# Shaping a minibinder against a Methanospirillum response regulator

A phenylalanine on a beta strand offers both its aromatic ring and its backbone to a partner at this site, amid helical leucines and several acidic side chains. The target is a response regulator from Methanospirillum sp., possibly a single domain of it, and the binder is an 83-residue miniprotein that meets it with two helices.

Target sequence: MIRILVVDDLEALLDVVKYILESNPDFEVDTAPSVDEALVLLEKHKYDIIISDYYMPEENGLEFLKQVRSMNLSIPFVIQTGHGDEITALEALQGGADFFLEKGSEGPLQYLAFTQIINLLVS

Starting binder: SEYVKFFRNQLRIIKNIKDKMTSIRDLQNAKKQLRISKRLLENILEEMDDDDDEEEREELEELEEEFQEVYDEIEREIERKQQ

The two are predicted to dock like this:
């Protein structure tokens, strides 16, 4: 059982991502619409991987990564960037993210890539 | 093909930012990104059947080589900085 935390302020997106990813019976997905709520979940559960959007109000995904690392957690951390967002990709890699993933405009393919990336990073 | 588009965009971003990654630590992180992307691409190629789009397979194989070329370029830069 792989426990996944997905963080994105677009709550409808979280519902879709959870539904698609949990079609794999080895995956258990928790979602959070903000960094504050994600941190509450991290206090309650151990996660094998975190997938966080970069653009969130109040605290962005890089700030979230820094907080996770300050807690001495080495959990694989994926940052989702905007299309063609080279600045955010640079900041993610310099900040110690394990992978950056450009948000796709094509829906289902992006979520198939999530499944493969999760399996590669958690193994 | 959406896979081709996905990997081509990933590679383009890395190519555009690598010159701004000047420390060995940053370059090692760029290598990790490329290694994971290449591994994902290899897994996709292994799952493709003989009946799959041959043009898509050829494009993905070409991209796999390009990922390796950029990886090797970054590795040489790391070696240069360690001299």
């Amino acid at each position: 059982m792989i426990r996944i935390l997905v963080v994105d302020d677009l709550e409808a997106l979280l519902d879709v991502v959870k539904y698609i990813l949990e079609s794999n019976p080895d995956f258990e997905v928790d979602t959070a619409p903000s960094v504050d709520e994600a941190l509450v979940l991290l206090e309650k559960h151990k996660y094998d991987i975190i997938i966080s959007d970069y653009y969130m109000p109040e605290e962005n995904g890089l700030e979230f990564l820094k907080q996770v690392r300050s807690m001495n957690l080495s959990i694989p951390f994926v940052i989702q960037t905007g299309h063609g967002d080279e600045i955010t990709a640079l900041e993610a890699l310099q900040g110690g993210a394990d992978f950056f993933l450009e948000k796709g405009s094509e829906g289902p393919l992006q979520y198939l890539a999530f499944t493969q990336i999760i399996n590669l990073l958690v193994s | 093909s959406e896979y081709v588009k996905f990997f081509r965009n990933q590679l383009r971003i890395i190519k555009n930012i690598k010159d701004k990654m000047t420390s060995i630590r940053d370059l090692q992180n760029a290598k990790k990104q490329l290694r994971i992307s290449k591994r994902l691409l290899e897994n996709i190629l292994e799952e493709m059947d003989d009946d799959d789009d041959e043009e898509e397979r050829e494009e993905l194989e070409e991209l796999e080589e390009e990922f390796q070329e950029v990886y090797d370029e970054i590795e040489r830069e790391i070696e240069r900085k360690q001299q």

Nothing here is measured in a lab: the structures are predicted, and each effect is judged by a computed score. Every candidate is made by mutating the current lead, the best binder so far, and is compared with it.

## The leucine patch and the strand

The first candidate changes methionine 21 to serine and scores far below the starting design. From the loop between the binder's helices, Met21 rests against target Leu90 and Leu93. Serine makes no lasting contact, and binder Ile17 and Lys20 lose touch with target Glu86 and Leu90, respectively. The long nonpolar side chain probably anchors this end of the interface.

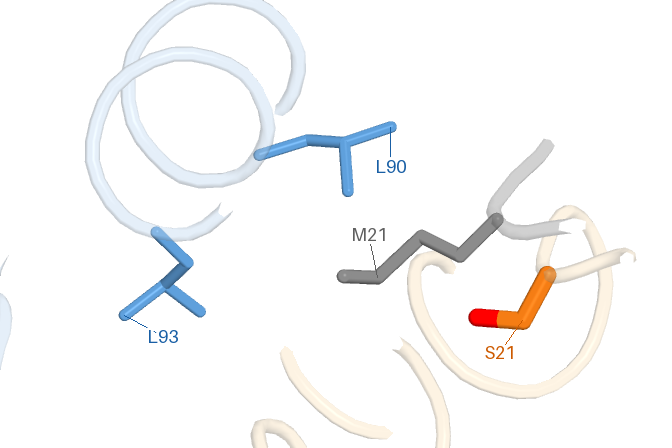
Methionine 21 to serine, with the old side chain in gray, the new one in orange, and target Leu90 and Leu93 in blue. Here and below, any dashes link polar atoms that lie close in one sampled model; the text counts only contacts that most of the models share.

Changing glutamine 10 to valine and arginine 39 to lysine leaves the score about level. In helix 1, valine gives up glutamine's hydrogen bond to the backbone of target Phe100, the strand phenylalanine. In helix 2, lysine lies against target Leu120 as arginine does. The hydrogen bond appears dispensable.

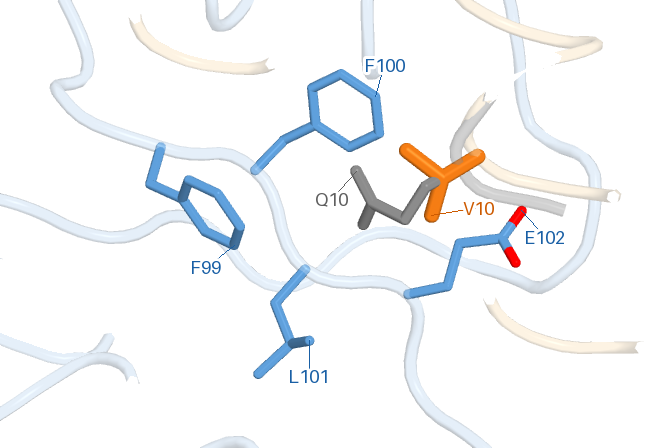
Glutamine 10 to valine, beside target Phe99, Phe100, Leu101 and Glu102.

Phenylalanine 6 to tyrosine, with glutamine 10 to asparagine, scores on a par with the lead. The tyrosine, in helix 1, keeps the contact with target Leu101 and adds Leu109, while the shorter asparagine only grazes target Phe100 and Glu102.

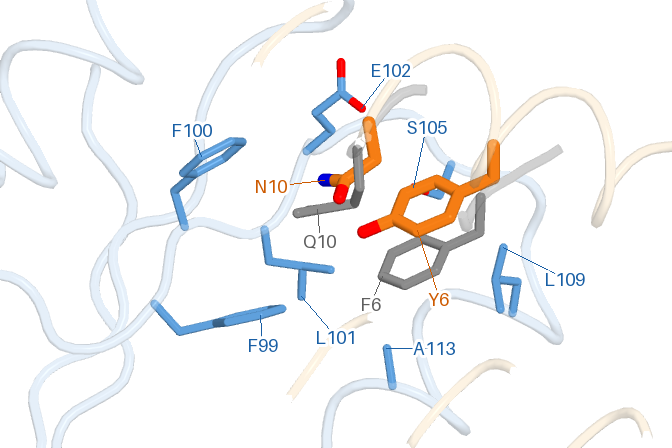
Phenylalanine 6 to tyrosine and glutamine 10 to asparagine, with target Phe100, Leu101, Glu102 and Leu109.

A candidate combining lysine 20 to glutamate and glutamine 33 to leucine is far inferior by the score. In helix 1, Glu20 hardly reaches target Leu90, where lysine rests, and binder Ile17 slips off target Glu86. In helix 2, Leu33 still meets target Phe99 and Phe100 and adds Leu93, but cannot make glutamine's hydrogen bond to the Phe100 backbone. Either mutation could be responsible.

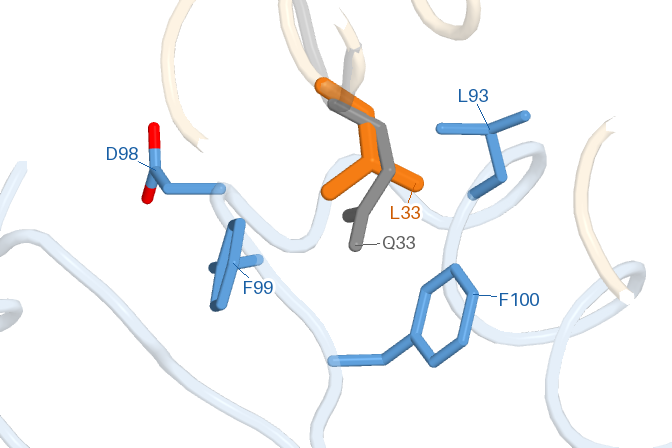
Glutamine 33 to leucine, near target Leu93, Phe99 and Phe100.

Pairing phenylalanine 6 to tyrosine with asparagine 16 to arginine makes little difference to the score. Tyrosine extends from target Leu101 to Glu102 and Leu109. Farther along helix 1, arginine replaces a hydrogen bond to target Glu86 with a salt bridge. Charge pairs on a surface compete with water, which may explain the lack of gain.

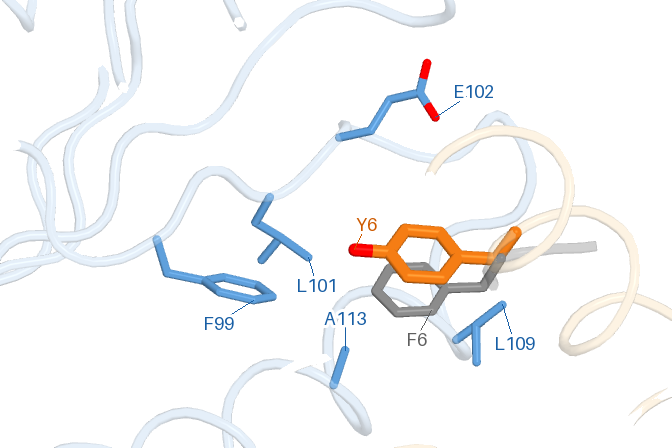
Phenylalanine 6 to tyrosine, alongside target Leu101, Glu102 and Leu109.

## The rim and the face of helix 1

With lysine 5 to glutamate and glutamate 47 to histidine, the score is essentially unchanged. These positions, in helices 1 and 2 respectively, have no persistent contact with the target before or after, so their charges probably matter little to the interface.

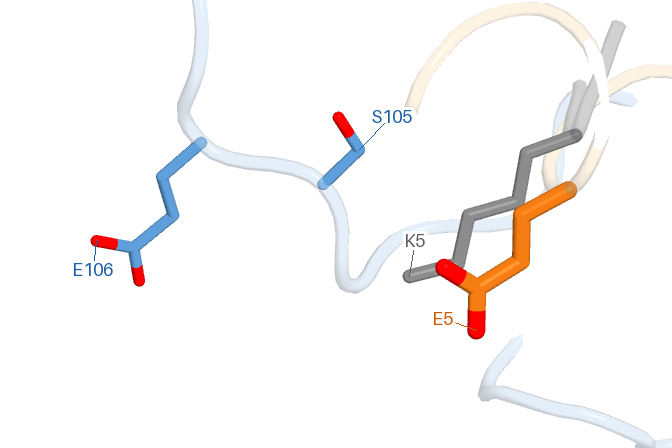
Lysine 5 to glutamate, shown with target Ser105 and Glu106.

Glutamate 2 to lysine plus glutamine 10 to leucine roughly ties with the lead. Binder Glu2 sits against the like-charged target Glu106; lysine removes that repulsion but only brushes the surface. Leucine trades the backbone hydrogen bond for nonpolar contact with target Phe100. Both changes look sensible chemically, yet together they bring no clear benefit.

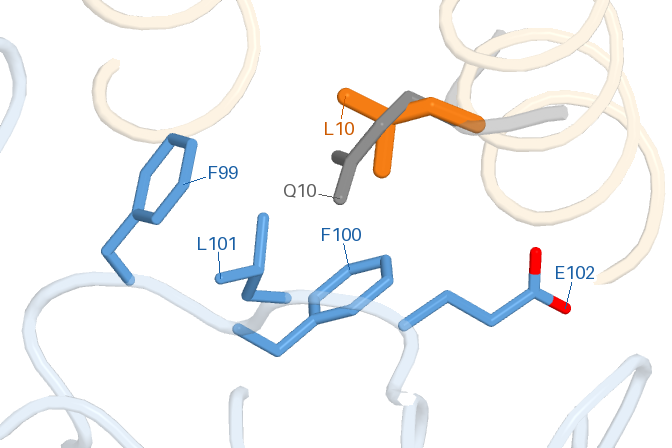
Glutamine 10 to leucine, beside target residues Phe99 through Glu102.

Mutating phenylalanine 6 to isoleucine and isoleucine 17 to phenylalanine puts the score far below the lead, which is still the starting design. Isoleucine at 6 scarcely reaches target Leu101. The new ring at 17 keeps target Glu86, Ala89 and Leu90 and adds Leu93, but binder Tyr3, Lys20 and Arg25 lose their respective contacts with target Leu109, Leu90 and Gln94. Less bulk at one end of helix 1, more at the other, or both may unseat it.

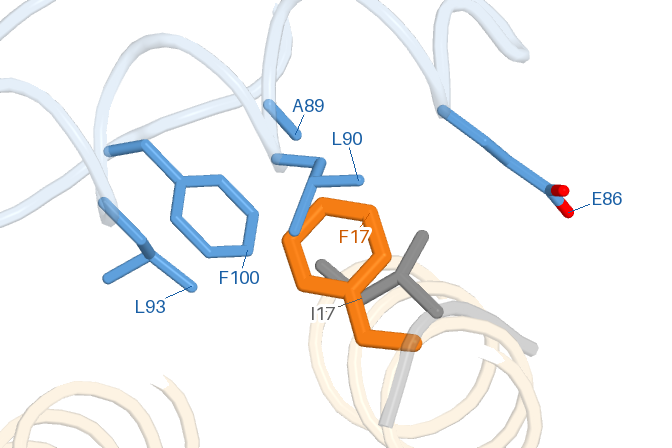
Isoleucine 17 to phenylalanine, among target Glu86, Ala89, Leu90 and Leu93.

## The start of helix 2 and the acidic patch

Aspartate 26 to glutamate, together with asparagine 29 to arginine, scores above the starting design. Both sit early in helix 2. Arginine keeps asparagine's hydrogen bond to the backbone of target Leu93 and also lies against Leu93 and Gly96. Binder Glu26 still touches target Gln94, although positions 25 and 26 both lose their hydrogen bonds to it. Arginine's reach may help, but the two effects cannot be separated. Both mutations pass into the current lead.

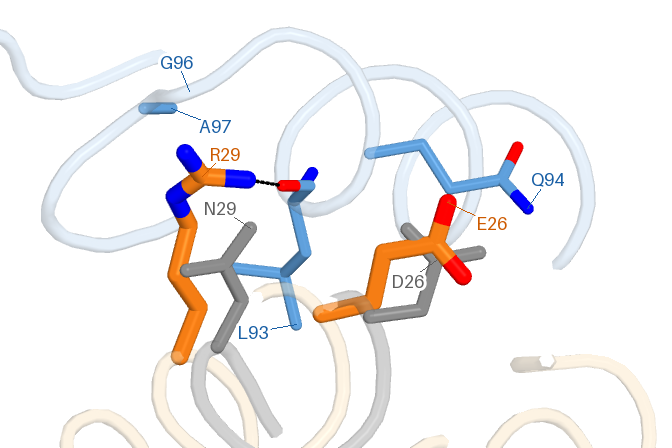
Asparagine 29 to arginine and aspartate 26 to glutamate, with target Leu93, Gln94 and Gly96.

Isoleucine 13 to arginine, with arginine 29 to isoleucine, is far inferior to this lead by the score. In helix 1, Ile13 nestles against target Glu86 and Phe100. Arginine keeps those contacts and adds salt bridges to target Glu86 and Glu102 and a hydrogen bond to Thr81. Meanwhile, position 29 loses its bond to the target Leu93 backbone, and binder Glu26 leaves target Gln94. More polar contacts do not guarantee a better design.

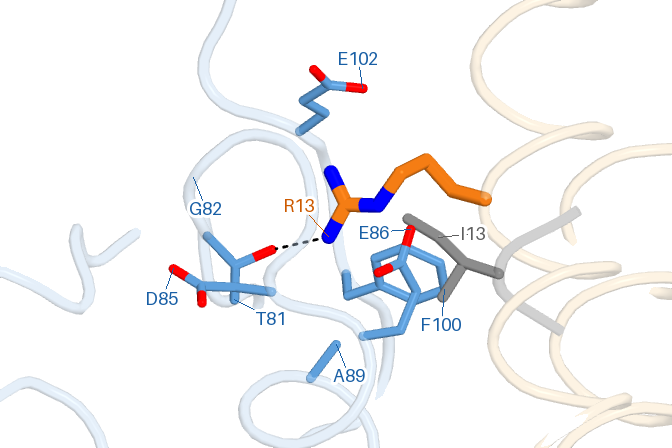
Isoleucine 13 to arginine, near target Thr81, Glu86, Phe100 and Glu102.

A candidate carrying asparagine 9 to serine and arginine 25 to proline is superior by the score. In helix 1, asparagine only skims target His83 and Glu102, whereas serine hydrogen-bonds to Glu102. Position 25 has no stable target contact either way, though proline may steady the start of helix 2. Binder Ile13 gains target Gly84, binder Gln10 swaps its bond to target Phe100 for packing, and binder Arg29 loses its packing against target Leu93. Neither mutation can be credited alone, and both are kept.

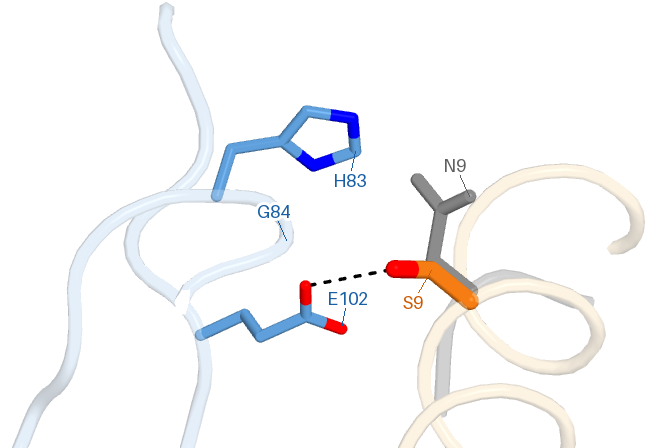
Asparagine 9 to serine, beside target His83, Gly84 and Glu102.

On its own, isoleucine 13 to lysine scores below the current lead. Lysine retains isoleucine's contacts with target Gly84, Glu86 and Phe100, forms a salt bridge with Glu102, and hydrogen-bonds to Thr81 and the Gly82 backbone. Binder Gln10 also gains bonds to the target strand. The contacts alone do not explain the drop; stripping water from a charged group may cost more than these bonds repay.

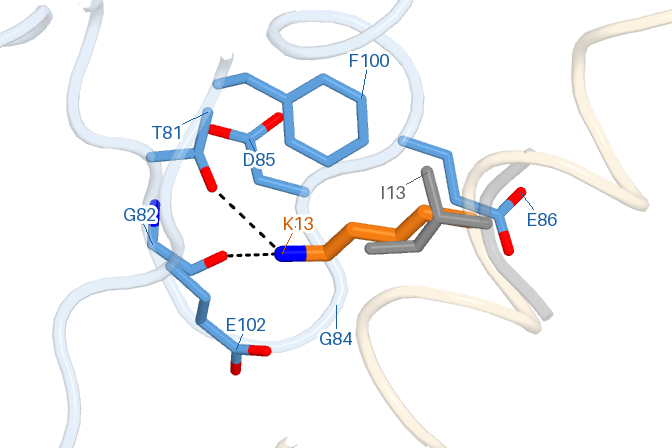
Isoleucine 13 to lysine, with target Thr81, Gly82, Glu86, Phe100 and Glu102.

Glutamine 10 to methionine plus isoleucine 13 to aspartate is inferior by the score. Methionine spreads from target Phe100 to Phe99. Aspartate loses isoleucine's packing with target Gly84, Phe100 and Glu102 and brings negative charge close to Glu86 and Glu102. A preference for a nonpolar residue at 13 would fit all three charged variants, although only lysine is tested alone.

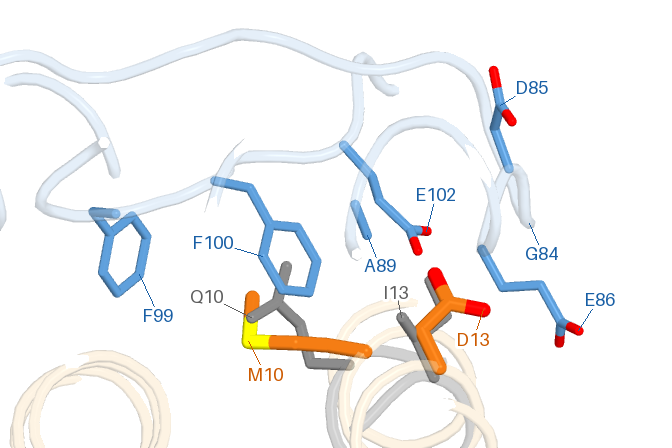
Isoleucine 13 to aspartate and glutamine 10 to methionine, near target Glu86, Phe99, Phe100 and Glu102.

## Along the face of helix 2

The single mutation leucine 40 to phenylalanine scores above the lead. Leucine meets target Ala113 and Gln116, and the larger ring also reaches Leu112. Binder Tyr3 and Ile36 gain contacts with target Leu112 and Leu120, respectively, while binder Gln10 eases off target Phe100. Fuller coverage of this largely nonpolar helix face is the likely benefit, and Phe40 is carried forward.

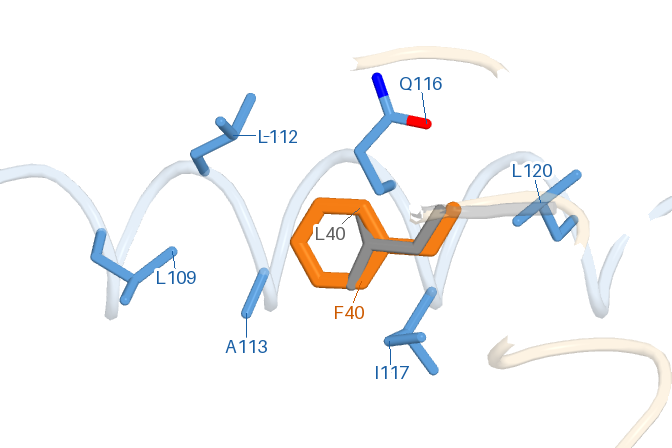
Leucine 40 to phenylalanine, alongside target Leu112, Ala113, Gln116 and Leu120.

Changing arginine 29 to glutamine and glutamine 33 to isoleucine gives a candidate that scores far below the current lead. Arginine's bonds to the backbone of target Leu93 and Gln94 give way to a backbone bond with Ala97. Isoleucine touches target Leu93, Phe99 and Phe100 but loses the bond to the Phe100 backbone. New hydrogen bonds from binder Gln10 and Glu26 evidently do not compensate.

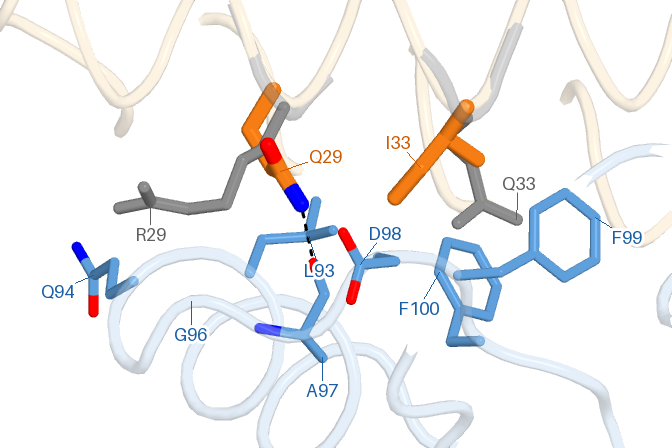
Glutamine 33 to isoleucine and arginine 29 to glutamine, with target Leu93, Gln94, Ala97 and Phe100.

Glutamine 10 to proline, with glutamine 33 to alanine, scores about even with the lead, which stays in place. Proline settles against target Phe100, which binder Gln10 only grazes. Alanine keeps just target Phe99, giving up Phe100 and its backbone bond. Losing that bond therefore seems insufficient to explain the leucine and isoleucine results at 33; their branched bulk or their partner mutations may matter more.

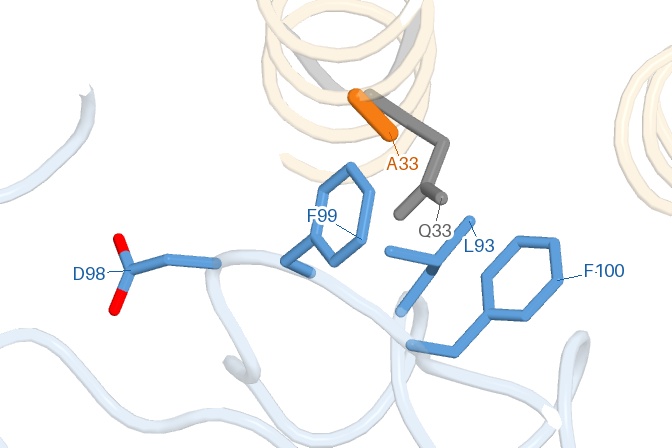
Glutamine 33 to alanine, near target Leu93, Asp98, Phe99 and Phe100.

## The whole interface

The best design carries asparagine 9 to serine, arginine 25 to proline, aspartate 26 to glutamate, asparagine 29 to arginine and leucine 40 to phenylalanine. It scores far above the start, and its interface is predicted with confidence.

Final binder: SEYVKFFRSQLRIIKNIKDKMTSIPELQRAKKQLRISKRFLENILEEMDDDDDEEEREELEELEEEFQEVYDEIEREIERKQQ

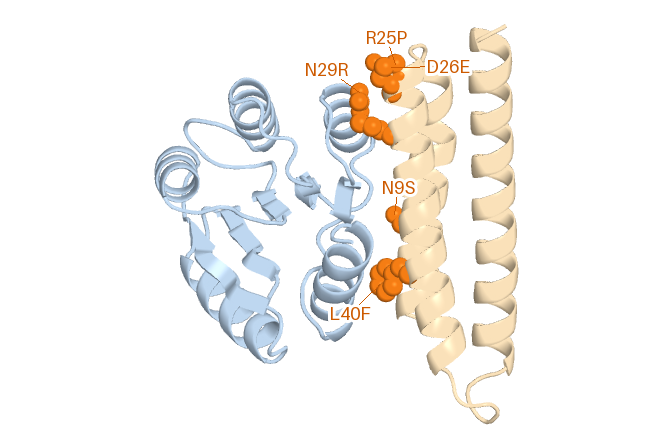
The final complex, with the target in pale blue, the binder in pale orange and the side chains that differ from the start as orange spheres.

The predictions favor a nonpolar core on the binder: Ile13 and Ile14 over target Phe100, Ile17 and a long Met21 at the patch around target Leu90, Ile36 against target Phe99, and an aromatic residue at 40 reaching target Leu112. Phenylalanine or tyrosine suits position 6. Around that core they favor Ser9 bonding to target Glu102 and Arg29 bonding to the backbone of target Leu93 and Gln94, though these gains come paired with binder Pro25 and Glu26, respectively. Position 10 tolerates varied side chains, and glutamine remains a sound choice at 33.

The predictions argue most directly against serine at 21 and charge at 13, even charge that forms salt bridges. Paired mutations also counsel caution with isoleucine at 6, a ring at 17, an acid at 20, replacing arginine at 29, and branched nonpolar residues at 33.